Q: The target is a bacterial multi-ubiquitin domain-containing protein, or one domain of it: MSNEKSNRPELFIDNERYDWDKDTITGSELRELGSLPDDVEIYWKEPGNPDFPVENDTVVNLTQHPGPDRFSTQSVGSQAGA

The starting binder is an antibody Fv: VH: QVQLVQSGAEVKKPGASVKVSCKASGYTFTDSAMHWVRQAPGQGLEWMGYIILSNGDTKYAQNFQDRVTMTRDTSISTAYMELSRLRSDDTAVYYCARQGVIPVNNGLDYWGQGTTVTVSS VL: DIVMSQSPSSLSASVGDRVTITCKSSQSLSQKPNRDRLVAWYQQKPGKSPKLLIYWVSNRESGVPDRFSGSGSGTDFTLTISSLQPEDFATYYCQQSVGPSTFGQGTKLEIK

Predicted complex (target, then binder):
């Protein structure tokens, strides 16, 4: 069995786990990865801060924190956790 | 160090096209989005659009939608903006600018030196 | 598109003055949660590329002096320079990134 270190960060969208193959992810890529409807908003769970809005061009570095990054979705007009 | 180096000045006639290049260094090119912003002489900044460098997805400002094309070549870390059917009021300095990466920031944190495009008869 | 209306369009001030520049969006940036965080401010000196000063409404970019501060929410956003220095004469732009991005028209700050 290989003991190679994985270079694939894991992340969560609405508590569902995904593997990813890069150190960064865009909002556009998150929509594709999670098969997200066009009409939901994506938020990054920023430790110690209100959730950060993720636009299609927003780039998140997945290697800045210990453990996986967490994202949530909300329908248009819903309030993010703040 | 992050650096964005743009192609040289261009002089064009109305009706022509121009393609401006922006070569990035000092970071992983596909980890960001690249924005294009222009500035006519004596005027303010005008956002033209962006390209997501990992997958090529674009978004254009409405008044450029039918004339602008943004592309990239990841093998040489270079973004391109092409503007067609040039008019005299397209005379401007054209900038590329890198989208910052959260959690560091989410602004346009590094800018190219600008490319002057002059459109005249 | 969301219009960012910046005021004043120009102003003259003396070294040491407190300067406030405002930016008003044509629609509330907080209709969707936390979207009004997506406001930035830029400084541009003659003949130079713009420089990021403030991101997320109030966060200073690295290397920006603490005399620069930003605030605001909803439709109203401000950039404040608490004690104007000679190197601060420039044009300042706000930017929203909620929808297709737009810049304010700019504020030219001149030293008396």
């Amino acid at each position: 069995m290989s003991n190679e270190k994985s270079n694939r960060p894991e992340l969560f969208i609405d508590n569902e786990r995904y593997d990813w193959d890069k150190d960064t992810i865009t909002g556009s890529e998150l929509r594709e990865l999670g098969s997200l409807p066009d009409d939901v908003e994506i938020y990054w769970k920023e430790p110690g801060n209100p959730d950060f809005p993720v636009e299609n061009d927003t780039v998140v570095n997945l290697t800045q924190h210990p453990g996986p990054d967490r994202f949530s979705t909300q329908s248009v007009g819903s309030q993010a956790g703040a | 160090q992050v650096q964005l180096v743009q192609s040289g000045a261009e002089v064009k006639k109305p009706g022509a096209s121009v393609k401006v290049s922006c070569k990035a260094s000092g970071y992983t090119f596909t980890d960001s989005a690249m924005h294009w912003v222009r500035q006519a002489p004596g005027q303010g900044l005008e956002w033209m659009g962006y390209i997501i460098l990992s997958n090529g997805d674009t978004k254009y400002a409405q008044n450029f939608q039918d004339r602008v094309t943004m592309t990239r070549d990841t093998s040489i870390s270079t973004a391109y903006m092409e503007l067609s059917r040039l008019r005299s009021d397209d005379t401007a300095v054209y900038y590329c600018a890198r989208q910052g990466v959260i959690p560091v920031n989410n602004g346009l944190d590094y800018w190219g030196q600008g490319t002057t495009v002059t459109v005249s008869s | 598109d969301i219009v960012m209306s910046q005021s004043p369009s120009s102003l003259s001030a003396s070294v040491g003055d407190r300067v406030t520049i405002t930016c008003k969006s044509s629609q509330s940036l907080s209709q969707k949660p936390n979207r009004d965080r997506l406001v930035a401010w830029y400084q541009q000196k003659p003949g130079k590329s713009p420089k990021l000063l403030i991101y997320w409404v109030s966060n200073r970019e690295s290397g920006v002096p603490d005399r620069f501060s930003g605030s605001g929410s909803g439709t109203d956003f401000t950039l404040t320079i608490s004690s104007l220095q000679p190197e601060d004469f420039a044009t300042y732009y706000c930017q929203q990134s909620v929808g297709p991005s737009t810049f304010g028209q700019g504020t030219k700050l001149e030293i008396k």

Where do they meet?

A: Along the target's strands and loops, and part of a helix. Heavy and light chain residues carry H: and L:, target residues have no prefix, and numbering is sequential along each chain. CDR-H3 pairs with the backbone of Val59 and Asn61, CDR-H1 and CDR-H2 gather around Asp57, and CDR-L1 faces Glu41 and Glu55. Every structure and binding outcome here is computed, not measured.

Q: True or false: in the first round, H:A33M + L:P33N + L:N34I + L:R37M would cost some predicted binding.

A: True, a great deal. No reliable pose emerges, so only the old contacts offer clues. H:Ala33 sits against Asp57, where methionine may not fit. In CDR-L1, L:Pro33 rests on Tyr43, L:Asn34 hydrogen-bonds to the Asp51 backbone, and L:Arg37 forms a salt bridge with Glu46. Isoleucine and methionine cannot supply those polar bonds. The starting design stays.

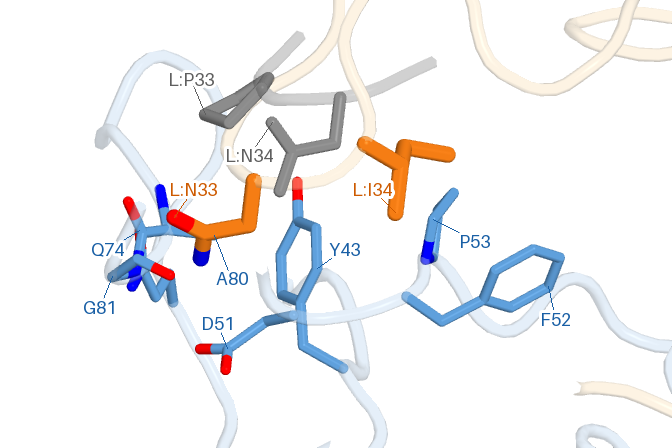
L:P33N + L:N34I laid onto the earlier pose near Tyr43, Asp51 and Pro53, with old side chains gray, new ones orange and target residues blue. Each close-up shows one of several predicted models, with close polar atoms joined by dashes; the text goes by what most predictions agree on, which may be fewer bonds.

Q: Suppose H:I52F + H:V101T + L:R35K were introduced. What would happen?

A: Predicted binding weakens. L:Lys35 keeps the salt bridges to Glu41 and Glu55, but H:Thr101 loses Asn61, and H:Phe52 trades Ser28 for Val59. Heavy chain hydrogen bonds to Thr24, Glu29 and Asp57 disappear, perhaps because the bulky ring shifts the loops. These swaps are dropped.

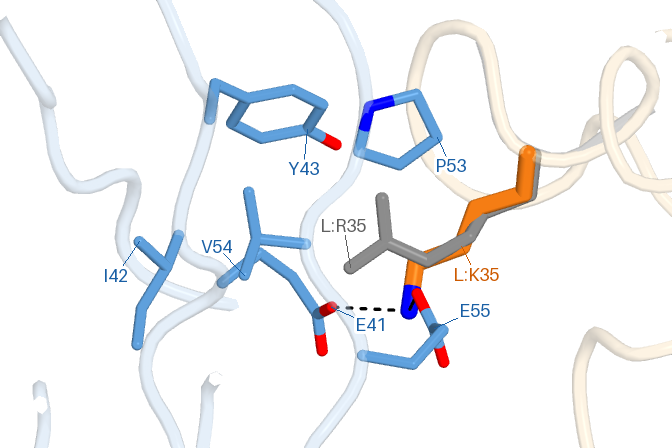
L:R35K beside Glu41, Pro53 and Glu55.

Q: With H:I52L + H:S54D + H:I102P, does the binder hold on any differently?

A: Yes, its predicted hold is far weaker, and the pose is uncertain. H:Ile102 normally nestles against Trp44, Phe52 and Val60 while its backbone pairs with the target strand; proline lacks the amide hydrogen for such pairing. H:Ser54 hydrogen-bonds to Glu29, which aspartate might repel, and leucine could alter the fit of H:Ile52 against Thr26 and Ser28. Nothing is kept.

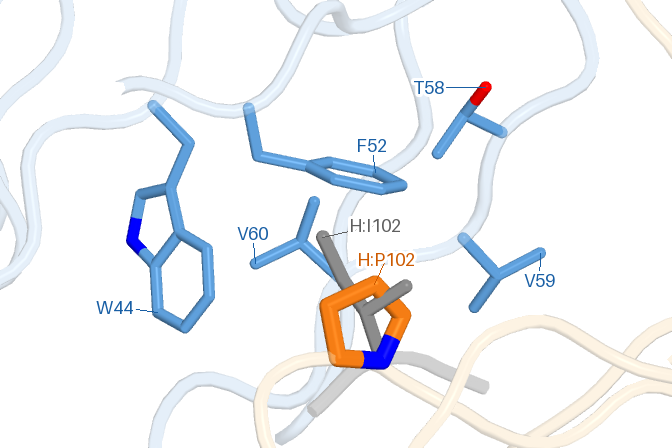
H:I102P beside Trp44, Phe52 and Val60.

Q: Does H:S32W + H:H35N + H:D57N + L:P33V enhance predicted affinity?

A: No, it diminishes it. H:Trp32 gains packing against Val59 and H:Asn57 adds a hydrogen bond to Glu32. However, the shorter H:Asn35 loses histidine's bond to Asp57, and L:Val33 loses Ala80 and the backbone bond to Tyr43. The losses apparently outweigh the gains, so the starting design stands.

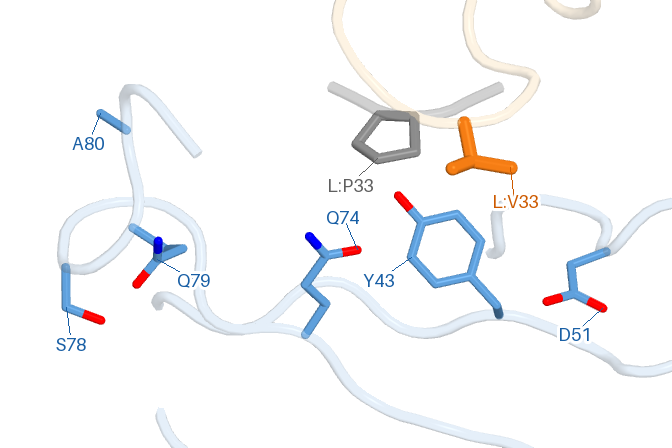
L:P33V near Tyr43, Asp51 and Ala80.

Q: True or false: H:L53P + H:I102L + L:K32R would cost some predicted binding.

A: False; the predicted gain is large, and this becomes the best design so far. H:Leu102 gives up Thr58 but preserves the strand pairing and the hydrophobic contacts with Trp44, Phe52 and Val60. The longer L:Arg32 keeps the Glu41 salt bridge and also reaches Val76. H:Pro53 makes no lasting contact, though it might stiffen CDR-H2. No swap can be credited alone.

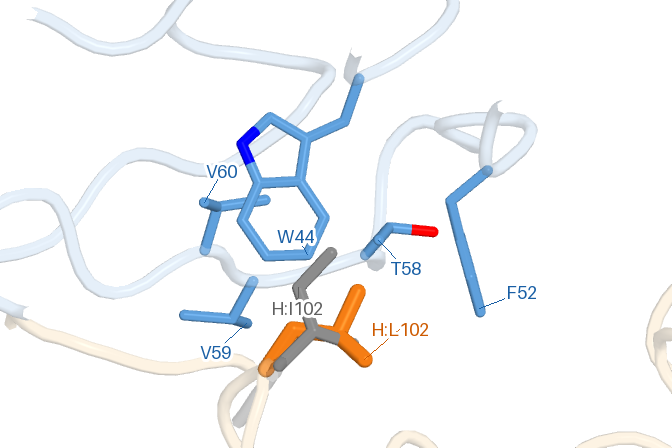
H:I102L beside Trp44, Phe52, Thr58 and Val60.

Q: Suppose that design receives L:R32E + L:P33V + L:L38M. What happens?

A: Binding is predicted to weaken sharply. L:Glu32 leaves the target, plausibly repelled by Glu41, arginine's former partner. L:Val33 only grazes Tyr43, and L:Met38 retains Phe52 and Pro53 but loses Glu55. The swaps are discarded.

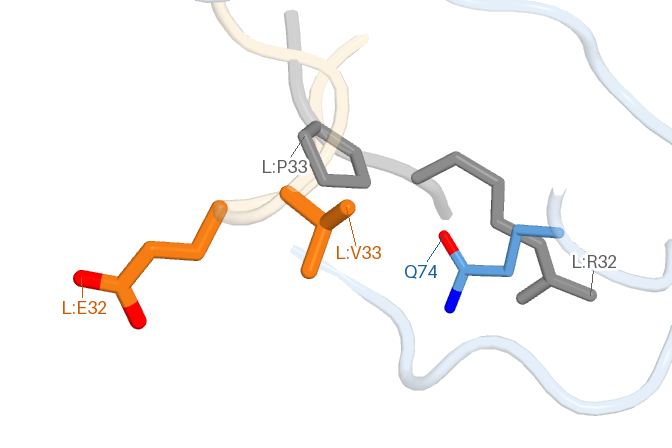
L:R32E + L:P33V with Gln74, the old binder laid onto the new pose.

Q: If we swap in H:S54G + H:N55D + H:Q99I + L:N34G, does the hold change?

A: Yes, the modelled hold is much weaker. The glycines remove hydrogen bonds to Glu29 and the Asp51 backbone. H:Asp55 still bonds to Ser28, but puts negative charge beside Glu32, with which asparagine formed a hydrogen bond. H:Ile99 scarcely reaches Asp57 and Val59, where glutamine fitted closely. None carries forward.

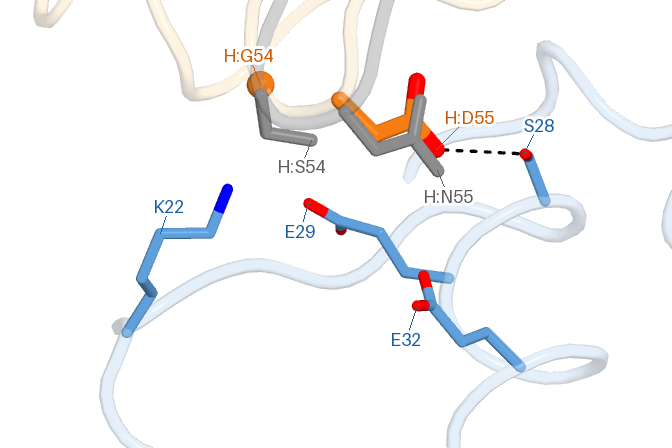
H:N55D + H:S54G near Ser28, Glu29 and Glu32.

Q: Does H:I52L + L:N59S + L:P100S + L:S101P show enhanced predicted affinity over the best design so far?

A: No, predicted affinity is greatly diminished. H:Leu52 settles against Asp57, which isoleucine only brushes in the best design so far. Despite some new contacts, H:His35 loses its bond to Asp57, and CDR-H1 loses backbone bonds to Lys22 and Thr24. The light chain positions make no steady contact, so any effect of theirs is probably indirect. The variant is dropped.

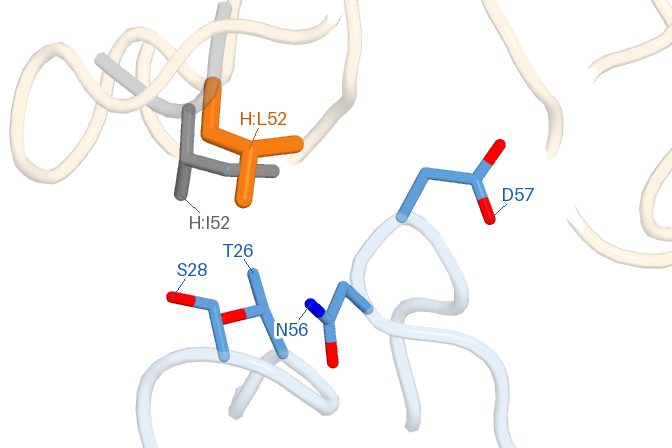
H:I52L near Thr26, Ser28 and Asp57.

Q: True or false: H:S32G + H:V101I + L:P33E would cost some predicted binding.

A: True, the predicted loss is large, and nothing is kept. H:Ile101 retains Val59 but loses Asn61. L:Glu33 still lies against Tyr43, but brings its charge near Asp51, which probably repels it. H:Gly32 remains at the fringe of the interface and may loosen CDR-H1.

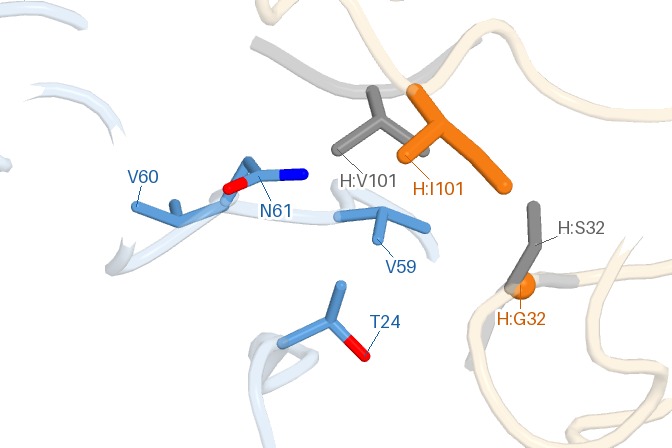
H:V101I + H:S32G near Thr24, Val59 and Asn61.

Q: Suppose H:L108M + L:R60L + L:S97N + L:P100S were introduced. What would follow?

A: Predicted binding improves, making this the best design so far. The contacts do not readily explain why. L:Asn97 in CDR-L3 skims Glu55, as serine did, and now Asp57 too; the other swapped positions have no steady contact. Elsewhere, L:Arg32 moves from Val76 to Gln74, so a subtle repositioning of the loops is possible.

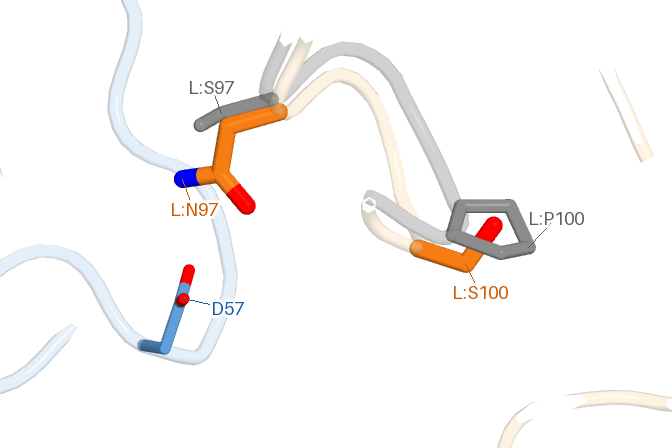
L:S97N + L:P100S with Asp57.

Q: With H:D31T + H:V101W + L:N97L added to that design, does it hold on differently?

A: Yes, its predicted hold drops steeply, and no dependable pose remains. H:Val101 lies against Val59 and Asn61, where tryptophan may be too large. But H:Asp31 contacts Thr24 and L:Asn97 borders acidic residues, so those swaps could contribute. All are discarded.

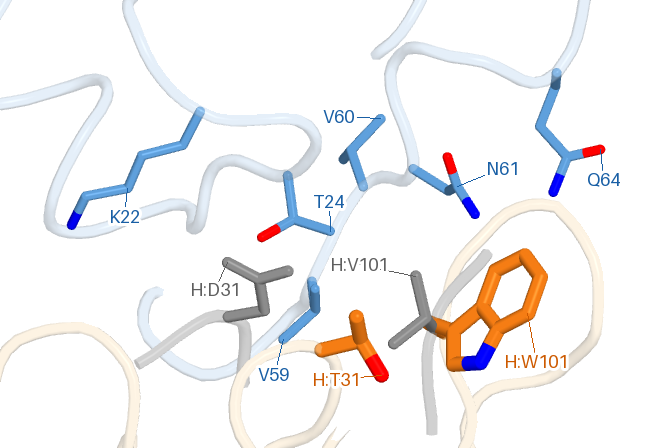
H:V101W + H:D31T near Thr24, Val59 and Asn61.

Q: Does H:D31T + L:P33G + L:R35S enhance predicted affinity?

A: No, it lowers it. L:Arg35 forms salt bridges with Glu41 and Glu55 and bonds to the Ile42 backbone, whereas short, neutral serine merely brushes Pro53. L:Gly33 loses the backbone bond to Tyr43, and H:Thr31 touches Thr24 without the former backbone bond. The best design so far stays.

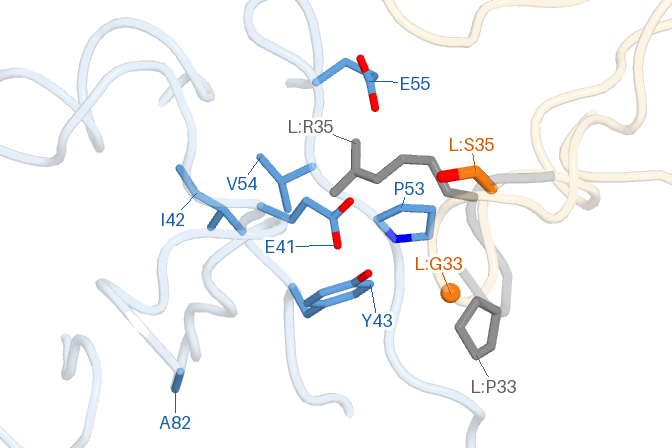
L:R35S + L:P33G near Glu41, Tyr43 and Glu55.

Q: True or false: H:I52L + H:L102I + L:R35Y would cost some predicted binding.

A: True, and the computed loss is large. L:Tyr35 lies against Tyr43 and Pro53 and hydrogen-bonds to Glu55, but cannot replace arginine's salt bridges. H:Leu52 again presses on Asp57 while CDR-H1 loses its backbone bonds. H:Ile102 keeps the strand pairing and regains Thr58, showing no obvious defect. The swaps are dropped.

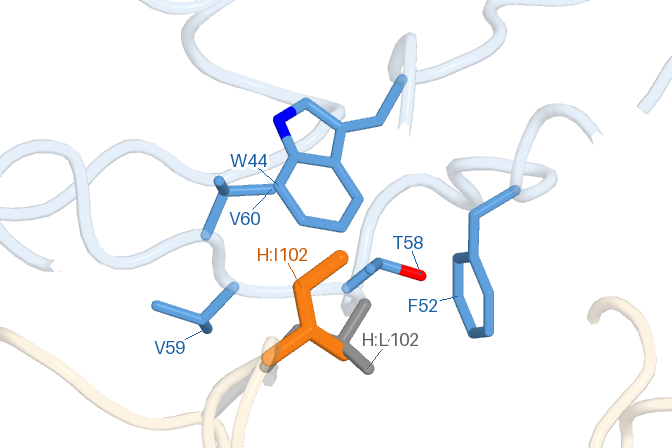
H:L102I beside Trp44, Phe52, Thr58 and Val60.

Q: Suppose a round introduces H:V101I + L:R32K + L:N34R. What happens?

A: Binding is expected to weaken, so these are not kept. L:Lys32 still touches Glu41 but loses the salt bridge, along with the hydrogen bonds to Gln74 and Ser75 that arginine's broader head probably enables. H:Ile101 retains valine's partners this time, and L:Arg34 keeps the Asp51 backbone bond while adding packing. Lysine is the likeliest cause, though H:Asn55 also loses its bond to Glu32.

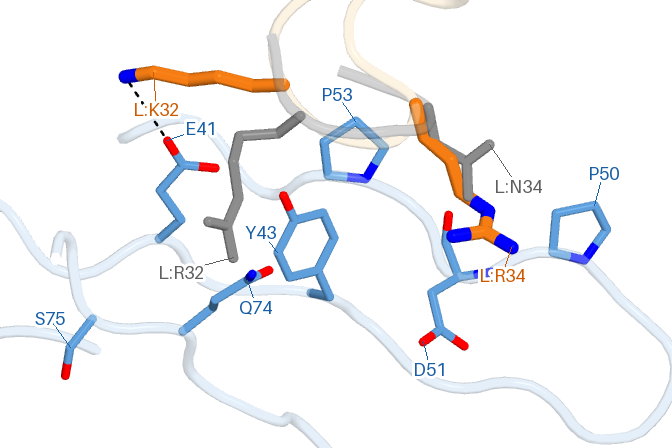
L:R32K + L:N34R near Glu41, Asp51, Gln74 and Ser75.

Q: If we swap in H:I52L + L:N59D + L:N97S + L:S101P, is the hold any different?

A: Yes, it is predicted to be far weaker, and the variant is dropped. Once more H:Leu52 leans on Asp57, and the backbone bonds to Lys22 and Thr24 vanish. The recurrence suggests that leucine's different branching displaces CDR-H1, although that swap never appears alone. L:Ser97 loses a faint contact with Asp57, while L:Asp59 and L:Pro101 make no steady contact.

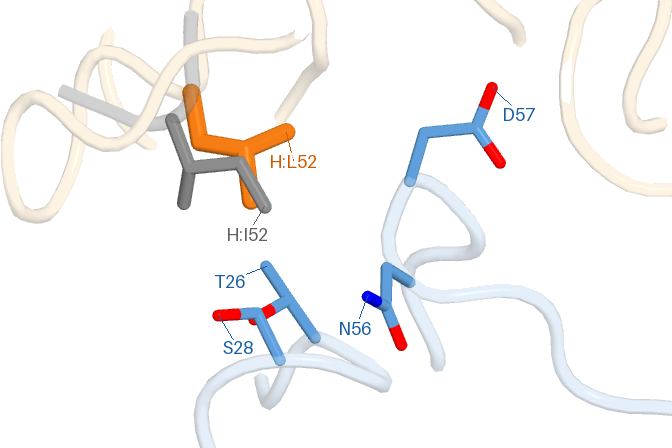
H:I52L near Thr26, Ser28, Asn56 and Asp57.

Q: Which design is best overall?

A: The one combining H:L53P + H:I102L + L:K32R with H:L108M + L:R60L + L:S97N + L:P100S. It has a confidently modelled interface and is predicted to bind far better than the start.

Its sequence is: VH: QVQLVQSGAEVKKPGASVKVSCKASGYTFTDSAMHWVRQAPGQGLEWMGYIIPSNGDTKYAQNFQDRVTMTRDTSISTAYMELSRLRSDDTAVYYCARQGVLPVNNGMDYWGQGTTVTVSS VL: DIVMSQSPSSLSASVGDRVTITCKSSQSLSQRPNRDRLVAWYQQKPGKSPKLLIYWVSNLESGVPDRFSGSGSGTDFTLTISSLQPEDFATYYCQQNVGSSTFGQGTKLEIK

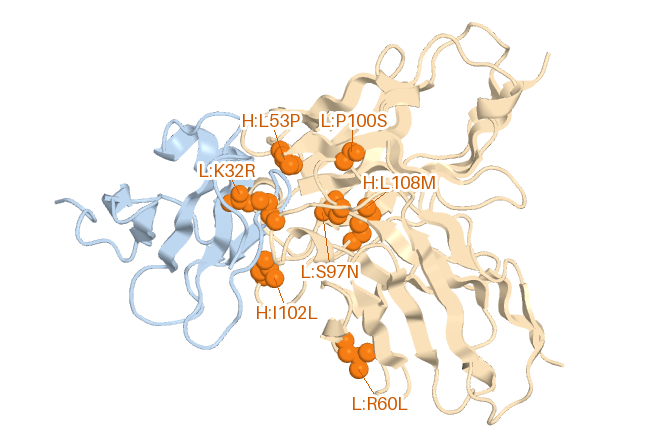
The whole final complex, with the target pale blue, the binder pale orange and side chains that differ from the start as orange spheres.

Q: What does this target want from a binder?

A: The swaps come in groups, so preferences at single positions are inferences. The predictions favor L:Arg32 and L:Arg35 facing the acidic patch of Glu41 and Glu55, with L:Pro33 beside Tyr43 and a hydrogen-bond donor such as L:Asn34 at the Asp51 backbone.

In CDR-H3 they favor compact H:Val101 and aliphatic H:Leu102, which covers Trp44, Phe52 and Val60 while its backbone pairs with the target strand. L:Leu38 and L:Trp56 add hydrophobic cover over Phe52 and Pro53. They also favor polar H:His35 and H:Gln99 at Asp57, beta-branched H:Ile52 nearby, and neutral H:Ser54 and H:Asn55 bonding to Glu29 and Glu32.

They disfavor new negative charges near Glu29, Glu32, Glu41 or Asp51, uncharged replacements for the CDR-L1 arginines, glycine in place of hydrogen-bonding side chains, and proline or great bulk where CDR-H3 meets the strand.